Scientist: The target is a DUF3168 domain-containing protein from Streptococcus: MKEVIKAILEKLQSVVPESYYMSNNSPSVTYPYLVFSLDTESISWETDGSYLDIEIYNNKGTNHEEIETTVDAIKLALKHYTVMLDSCFLRVRFEGAGNTLPDSDSLQRRSMRFYLKIDWRN

The starting design is a 77-residue minibinder: SIPTYMSDVLLLMNTAAALSPRDPEYEDDLEDLMYGAARQMAAMEREGLAGSEPYRMFRAVYADSKRKLDEYRRAHN

Co-folded model of the target and the binder:
Amino acid sequence: MKEVIKAILEKLQSVVPESYYMSNNSPSVTYPYLVFSLDTESISWETDGSYLDIEIYNNKGTNHEEIETTVDAIKLALKHYTVMLDSCFLRVRFEGAGNTLPDSDSLQRRSMRFYLKIDWRN
Amino acid sequence: SIPTYMSDVLLLMNTAAALSPRDPEYEDDLEDLMYGAARQMAAMEREGLAGSEPYRMFRAVYADSKRKLDEYRRAHN
């Protein structure tokens, strides 16, 4: 799983430089940023499945152009993403995106879910 | 490197051999194989390895997966 987390992190950082696993602990927040998490299950002896949940944050109030562009860029980057890693074949499927309730007048939040299939070597 | 690409294509062939048309994810799994093979072939082309054995094997995986996908979609139209 460490290799898979690293691959997802690096891919997301190529789209949103402020991408973080589990939490953004930066002393000074830079927008836009995202946080992702994994929820992994065994499908078979050789294959695991995992939900990839992404929360995206921006600070443009009622102007949604930038956060919607960010969501679209993440979808394009991860939809059908496949990669041969040292330990596995990783493949990503888009599950959906949703709006979340506003946190404040200036803050914006979006959620996305992908499904990972992981075929382990040997 | 050639040994790395050979290991990669053998993994994709293993994944392909495990697929069953009765599985609900069969169509998506065939797409994964096509995208995976195509990505590796593109990387090998950039490295000048398109004449190599693993490249030919990736091309075969791509072609076989595409044929099965087309057959599946016709049967479930």

Where do they meet?

Colleague: Mostly along the target's strands. The binder's first helix lies against target Met84, Cys88, Phe89 and Arg121, while acidic residues in its loop and second helix face target Arg91, Arg93 and Lys117. All structures and effects here come from comparing computed models of the interface, not from measurement.

Scientist: Does phenylalanine in place of Asp29 weaken the interaction?

Colleague: Yes, the predicted interaction weakens greatly. Asp29, on the binder's second helix, forms salt bridges with target Arg91, Arg93 and Lys117. Phenylalanine cannot, which may be why no reliable bound arrangement emerges. The start remains the incumbent, our best design so far.

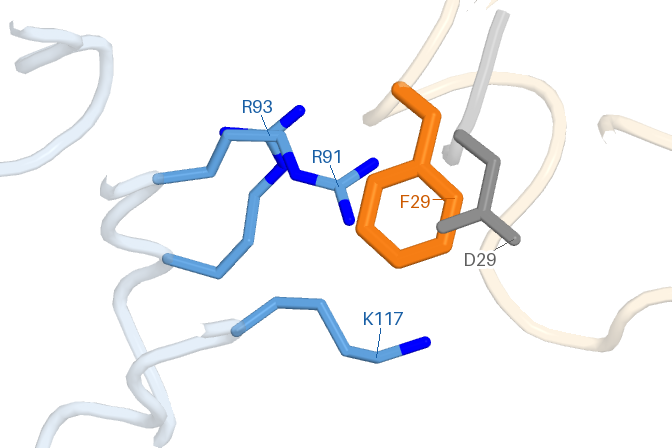
Phenylalanine (orange) in place of binder Asp29 (gray), with target Arg91, Arg93 and Lys117 in blue. Here and below, any dashes link polar atoms that lie close in one sampled model; a bond that most other predictions lack is treated as absent in the text.

Scientist: Does arginine in place of Asn14 impair binding?

Colleague: No, it greatly improves predicted binding. On the first helix, asparagine has no lasting contact, whereas the longer, positive arginine forms a salt bridge with target Glu46 and a hydrogen bond to the backbone of target Trp120. This becomes the incumbent.

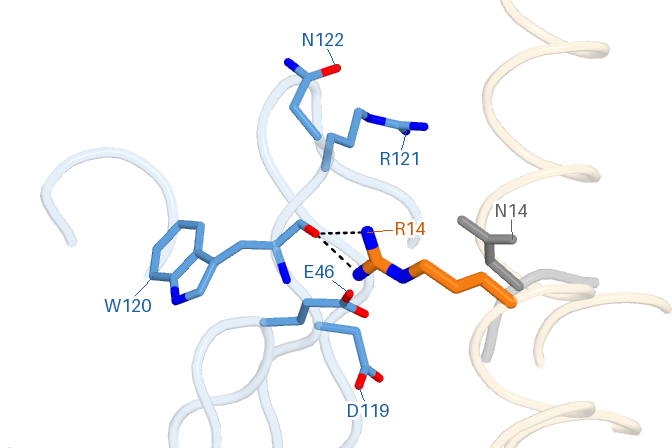
Arginine in place of binder Asn14, with target Glu46 and Asp119 through Asn122.

Scientist: Is the variant with phenylalanine in place of Glu25 a stronger binder?

Colleague: No, it is predicted to be weaker. In the binder's loop, glutamate pairs with target Arg93 and Lys117; the ring only rests against Lys117. Binder Asp28 gains a salt bridge to Arg93 as Asp29 loses one. The charge seems useful, and Glu25 stays.

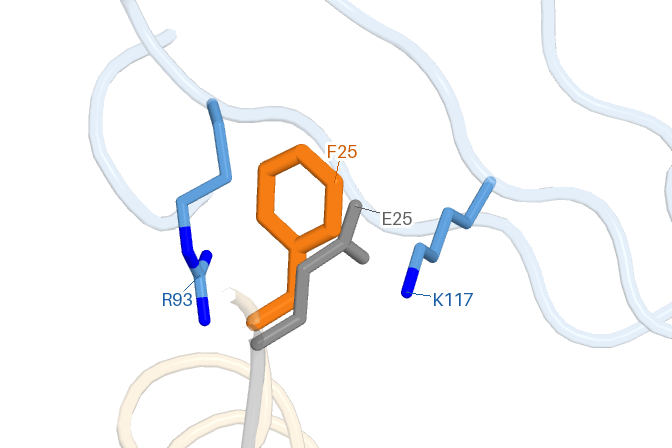
Phenylalanine in place of binder Glu25, with target Arg93 and Lys117.

Scientist: How would you characterise the impact of histidine in place of Arg14?

Colleague: The modelled bound state is destabilised. Histidine hydrogen-bonds to target Glu46, but the salt bridge and the bond to target Trp120 disappear, probably because it is shorter and mostly neutral. Arg14 stays.

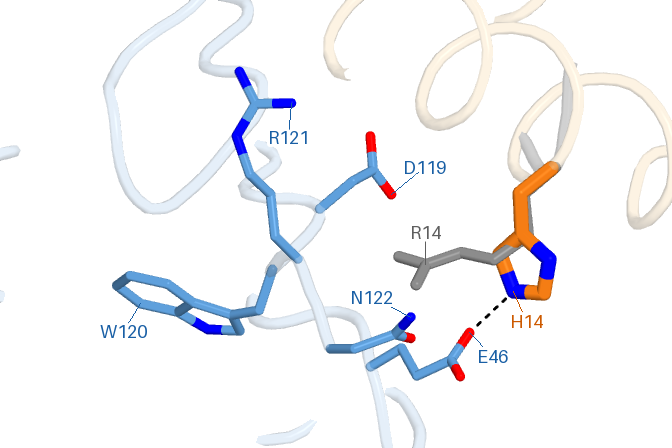
Histidine in place of binder Arg14, with target Glu46 and Asp119 through Asn122.

Scientist: Does glutamine in place of Glu31 weaken the interaction?

Colleague: No, the predicted interaction is essentially unaffected. This second-helix glutamate only grazes target His80, and glutamine finds no steady partner, so there seems little to lose, although binder Leu11 slips off target Met84. The incumbent stands.

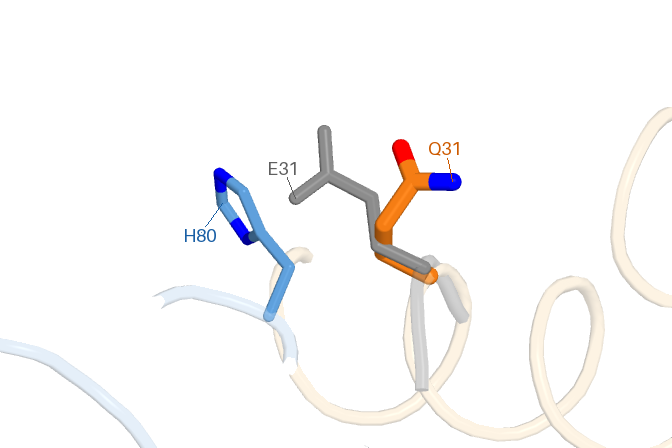
Glutamine in place of binder Glu31, with target His80.

Scientist: Does a step with tryptophan in place of Asp8 and leucine in place of Arg39 impair binding?

Colleague: Yes, predicted binding is badly impaired. On the first helix, tryptophan keeps contact with target Met84 but trades a salt bridge with target Arg121 for a hydrogen bond to the backbone of target Leu85. On the second, leucine loses arginine's bond to the target's Thr82 backbone and its contact with Val83. Binder Ser7 and Asp28 lose contacts too. Neither edit can be blamed alone, and neither is kept.

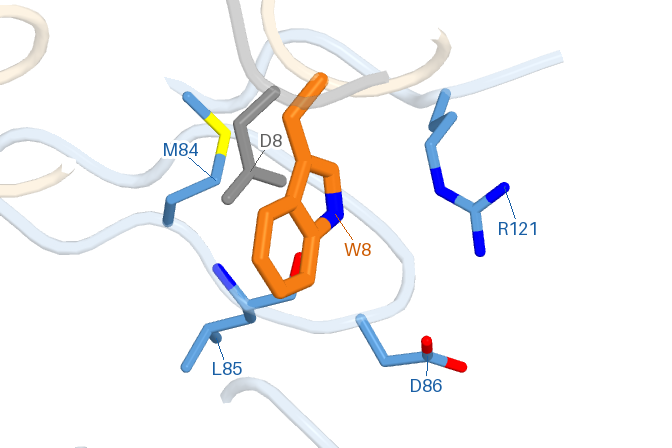
Tryptophan in place of binder Asp8, with target Met84, Leu85, Asp86 and Arg121.

Scientist: Does tyrosine in place of Arg14 make a stronger binder?

Colleague: No, a much weaker one is predicted. Tyrosine still touches target Glu46, but without arginine's salt bridge or backbone hydrogen bond, suggesting that bulk alone is insufficient. Arg14 stays.

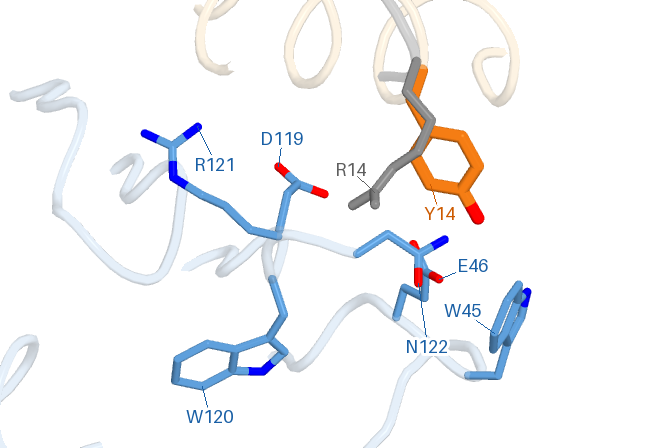
Tyrosine in place of binder Arg14, with target Trp45, Glu46 and Asp119 through Asn122.

Scientist: How do serine in place of Asp8 and isoleucine in place of Glu25 affect the bound state?

Colleague: It is destabilised in the prediction. Serine reduces the salt bridge with target Arg121 to a hydrogen bond, and isoleucine touches target Lys117 but gives up both of glutamate's bridges. Target Arg93 again switches its bridge from binder Asp29 to Asp28. Lost charge pairing is a plausible cause, though the edits aren't separated. Both are dropped.

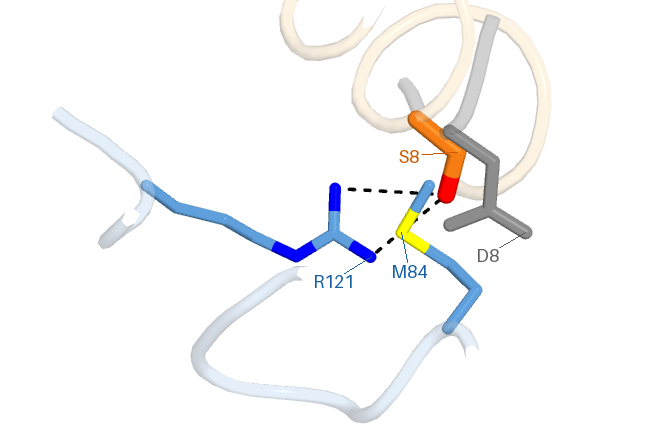
Serine in place of binder Asp8, with target Met84 and Arg121.

Scientist: Does tyrosine in place of Leu11 weaken the interaction?

Colleague: Yes, the computed interaction weakens sharply. This first-helix leucine nestles among target Met84, Cys88, Phe89 and Arg121. With tyrosine the binder cannot be placed with confidence, perhaps because the larger, more polar side chain doesn't fit. Leu11 stays.

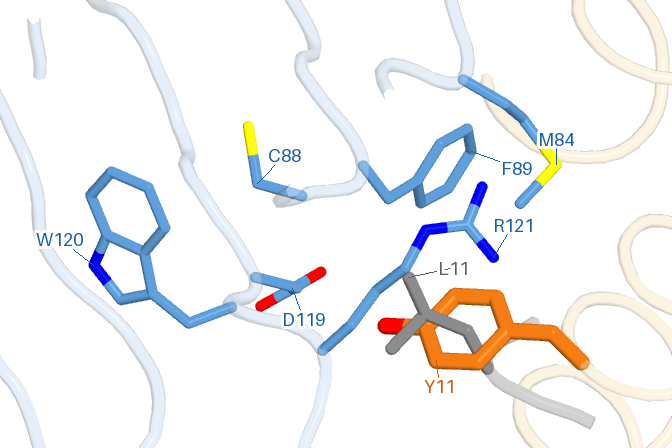
Tyrosine in place of binder Leu11, with target Met84, Cys88, Phe89 and Asp119 through Arg121.

Scientist: Do asparagine in place of Asp8 and glutamine in place of Arg39 impair binding?

Colleague: No, together they improve predicted binding. Asparagine still touches target Met84 and hydrogen-bonds to target Arg121 instead of forming a salt bridge. Glutamine keeps the bond to the target's Thr82 backbone but leaves Val83, and binder Asp28 gains a salt bridge to target Arg93. These contacts don't clearly explain the gain. Both edits join the incumbent.

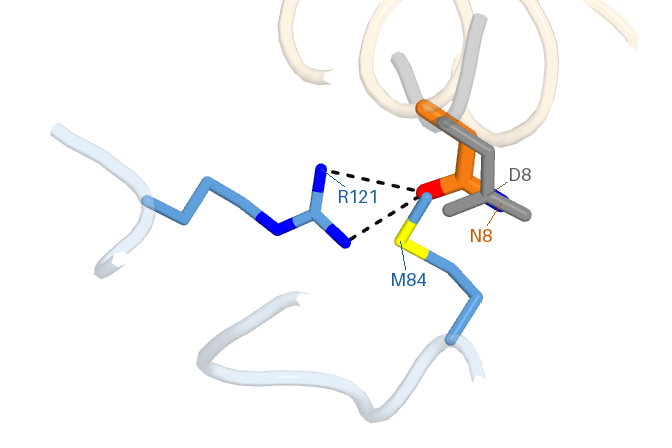
Asparagine in place of binder Asp8, with target Met84 and Arg121.

Scientist: Is the variant with methionine in place of Leu11 and tyrosine in place of Gln40 stronger?

Colleague: No, it is expected to bind far more weakly. Binder Leu11 and second-helix Gln40 both touch target Met84, so packing there may be disrupted, but the model is too uncertain to show new contacts or assign blame. The incumbent stands.

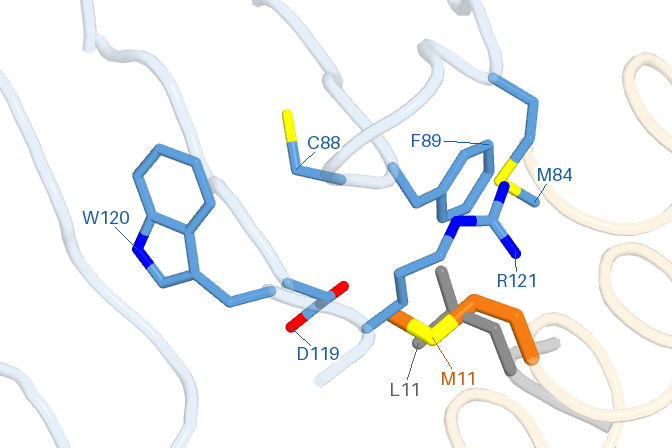
Methionine in place of binder Leu11, with target Met84, Cys88, Phe89 and Asp119 through Arg121.

Scientist: How would you characterise a step with glutamine in place of Asp28 and leucine in place of Gln40?

Colleague: The modelled bound state is strongly destabilised. These second-helix edits remove an acid paired with target Arg93 and alter a contact with target Met84. No dependable placement results, and either could be responsible. Both are dropped.

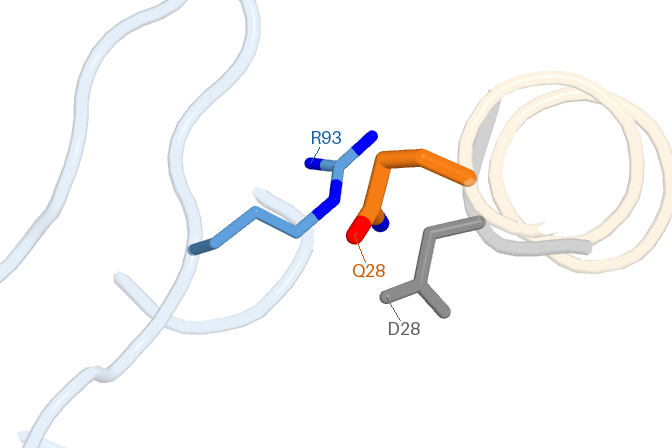
Glutamine in place of binder Asp28, with target Arg93.

Scientist: Does arginine in place of Tyr35 weaken the interaction?

Colleague: No, the predicted interaction tightens. In the incumbent, this second-helix tyrosine simply leans on target Thr82. Arginine touches target His80 as well, and hydrogen-bonds to both Thr82 and the His80 backbone. Its flexible reach and several donors probably suit this polar spot. It joins the incumbent.

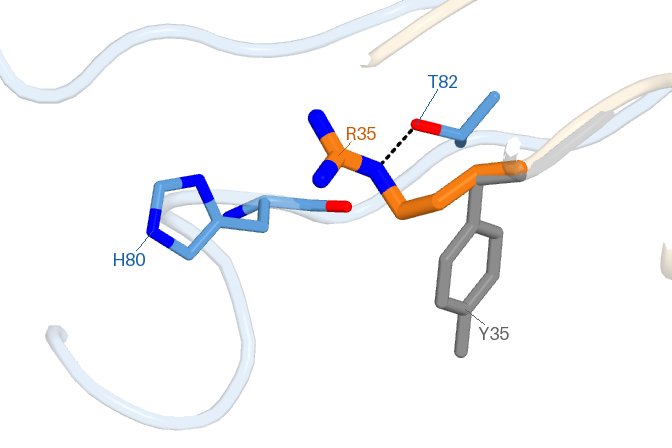
Arginine in place of binder Tyr35, with target His80 and Thr82.

Scientist: Does tryptophan in place of Asp32 impair binding?

Colleague: Yes, predicted binding is severely impaired. This second-helix aspartate bridges target Arg91 and Arg93. Tryptophan lies across both and hydrogen-bonds to the backbone of target Val92, but those salt bridges vanish, as does binder Asp28's. The added packing apparently cannot replace charge pairing, so Asp32 stays.

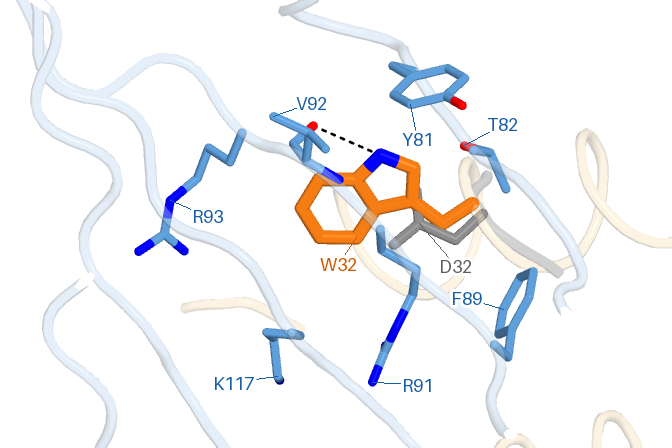
Tryptophan in place of binder Asp32, with target residues including Phe89, Arg91, Val92 and Arg93.

Scientist: Do tyrosine in place of Asn8 and tyrosine in place of Arg14 make a stronger binder?

Colleague: No, it is predicted to be weaker. Binder Tyr8 touches target Met84 and Arg121, with its hydrogen bond going to target Asp86 instead of Arg121. Binder Tyr14 loses the salt bridge to target Glu46 and the bonds to target Trp120 and Asn122. The earlier step with Tyr14 alone makes it the likely cause. Neither is kept.

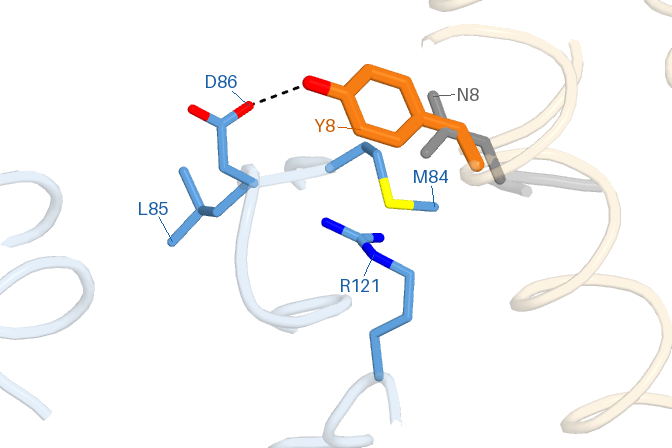
Tyrosine in place of binder Asn8, with target Met84, Leu85, Asp86 and Arg121.

Scientist: What is the impact of histidine in place of Thr15?

Colleague: The computed bound state is destabilised. This first-helix threonine touches target Asp119. Histidine keeps that contact and adds a hydrogen bond to target Arg91, while binder Arg35 loses its packing against target His80. The contacts offer no clear explanation, and Thr15 stays.

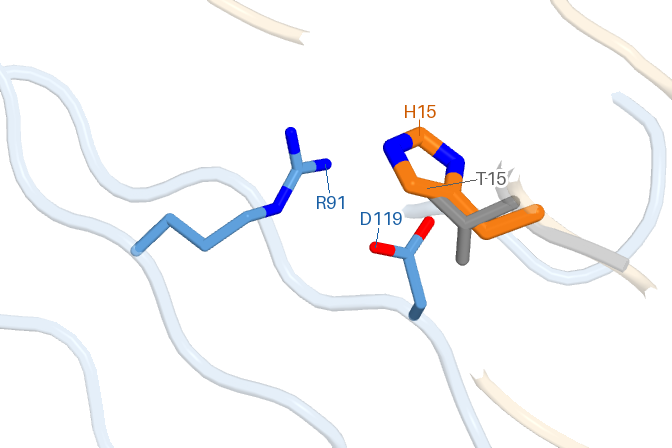
Histidine in place of binder Thr15, with target Arg91 and Asp119.

Scientist: Which design is best overall?

Colleague: The incumbent carrying Asn8, Arg14, Arg35 and Gln39. Its interface is modelled confidently, and it is predicted to bind far better than the start: SIPTYMSNVLLLMRTAAALSPRDPEYEDDLEDLMRGAAQQMAAMEREGLAGSEPYRMFRAVYADSKRKLDEYRRAHN

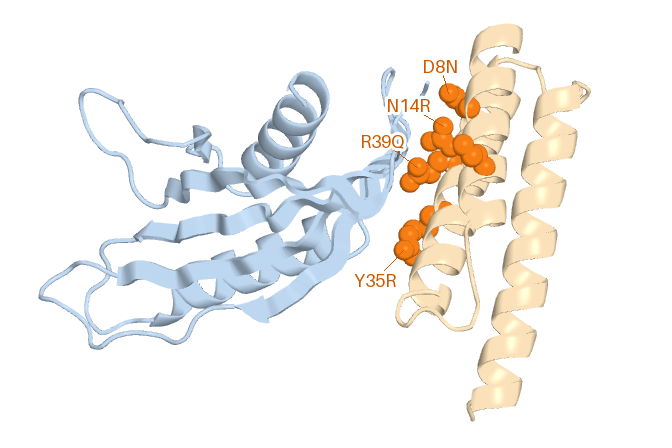
The final complex, with the target pale blue, the binder pale orange and side chains that differ from the start as orange spheres.

Scientist: So what does this target want from a binder?

Colleague: The predictions favor leucine at binder position 11, beside Leu12, against the hydrophobic patch of target Met84 and Phe89. They favor acids at binder positions 25, 29 and 32, and possibly 28, facing target Arg91, Arg93 and Lys117. Arginine is preferred at binder position 14, reaching target Glu46 and the Trp120 backbone, and at 35, reaching target His80 and Thr82. Binder Asn8 and Gln39 are favored as a pair.

They disfavor aromatic replacements for the binder's Glu25, Asp29, Asp32 or Arg14, along with tyrosine at 11 and histidine at 15. Binder Gln40 changes only in paired edits, both unfavorable, so keeping it is the cautious choice.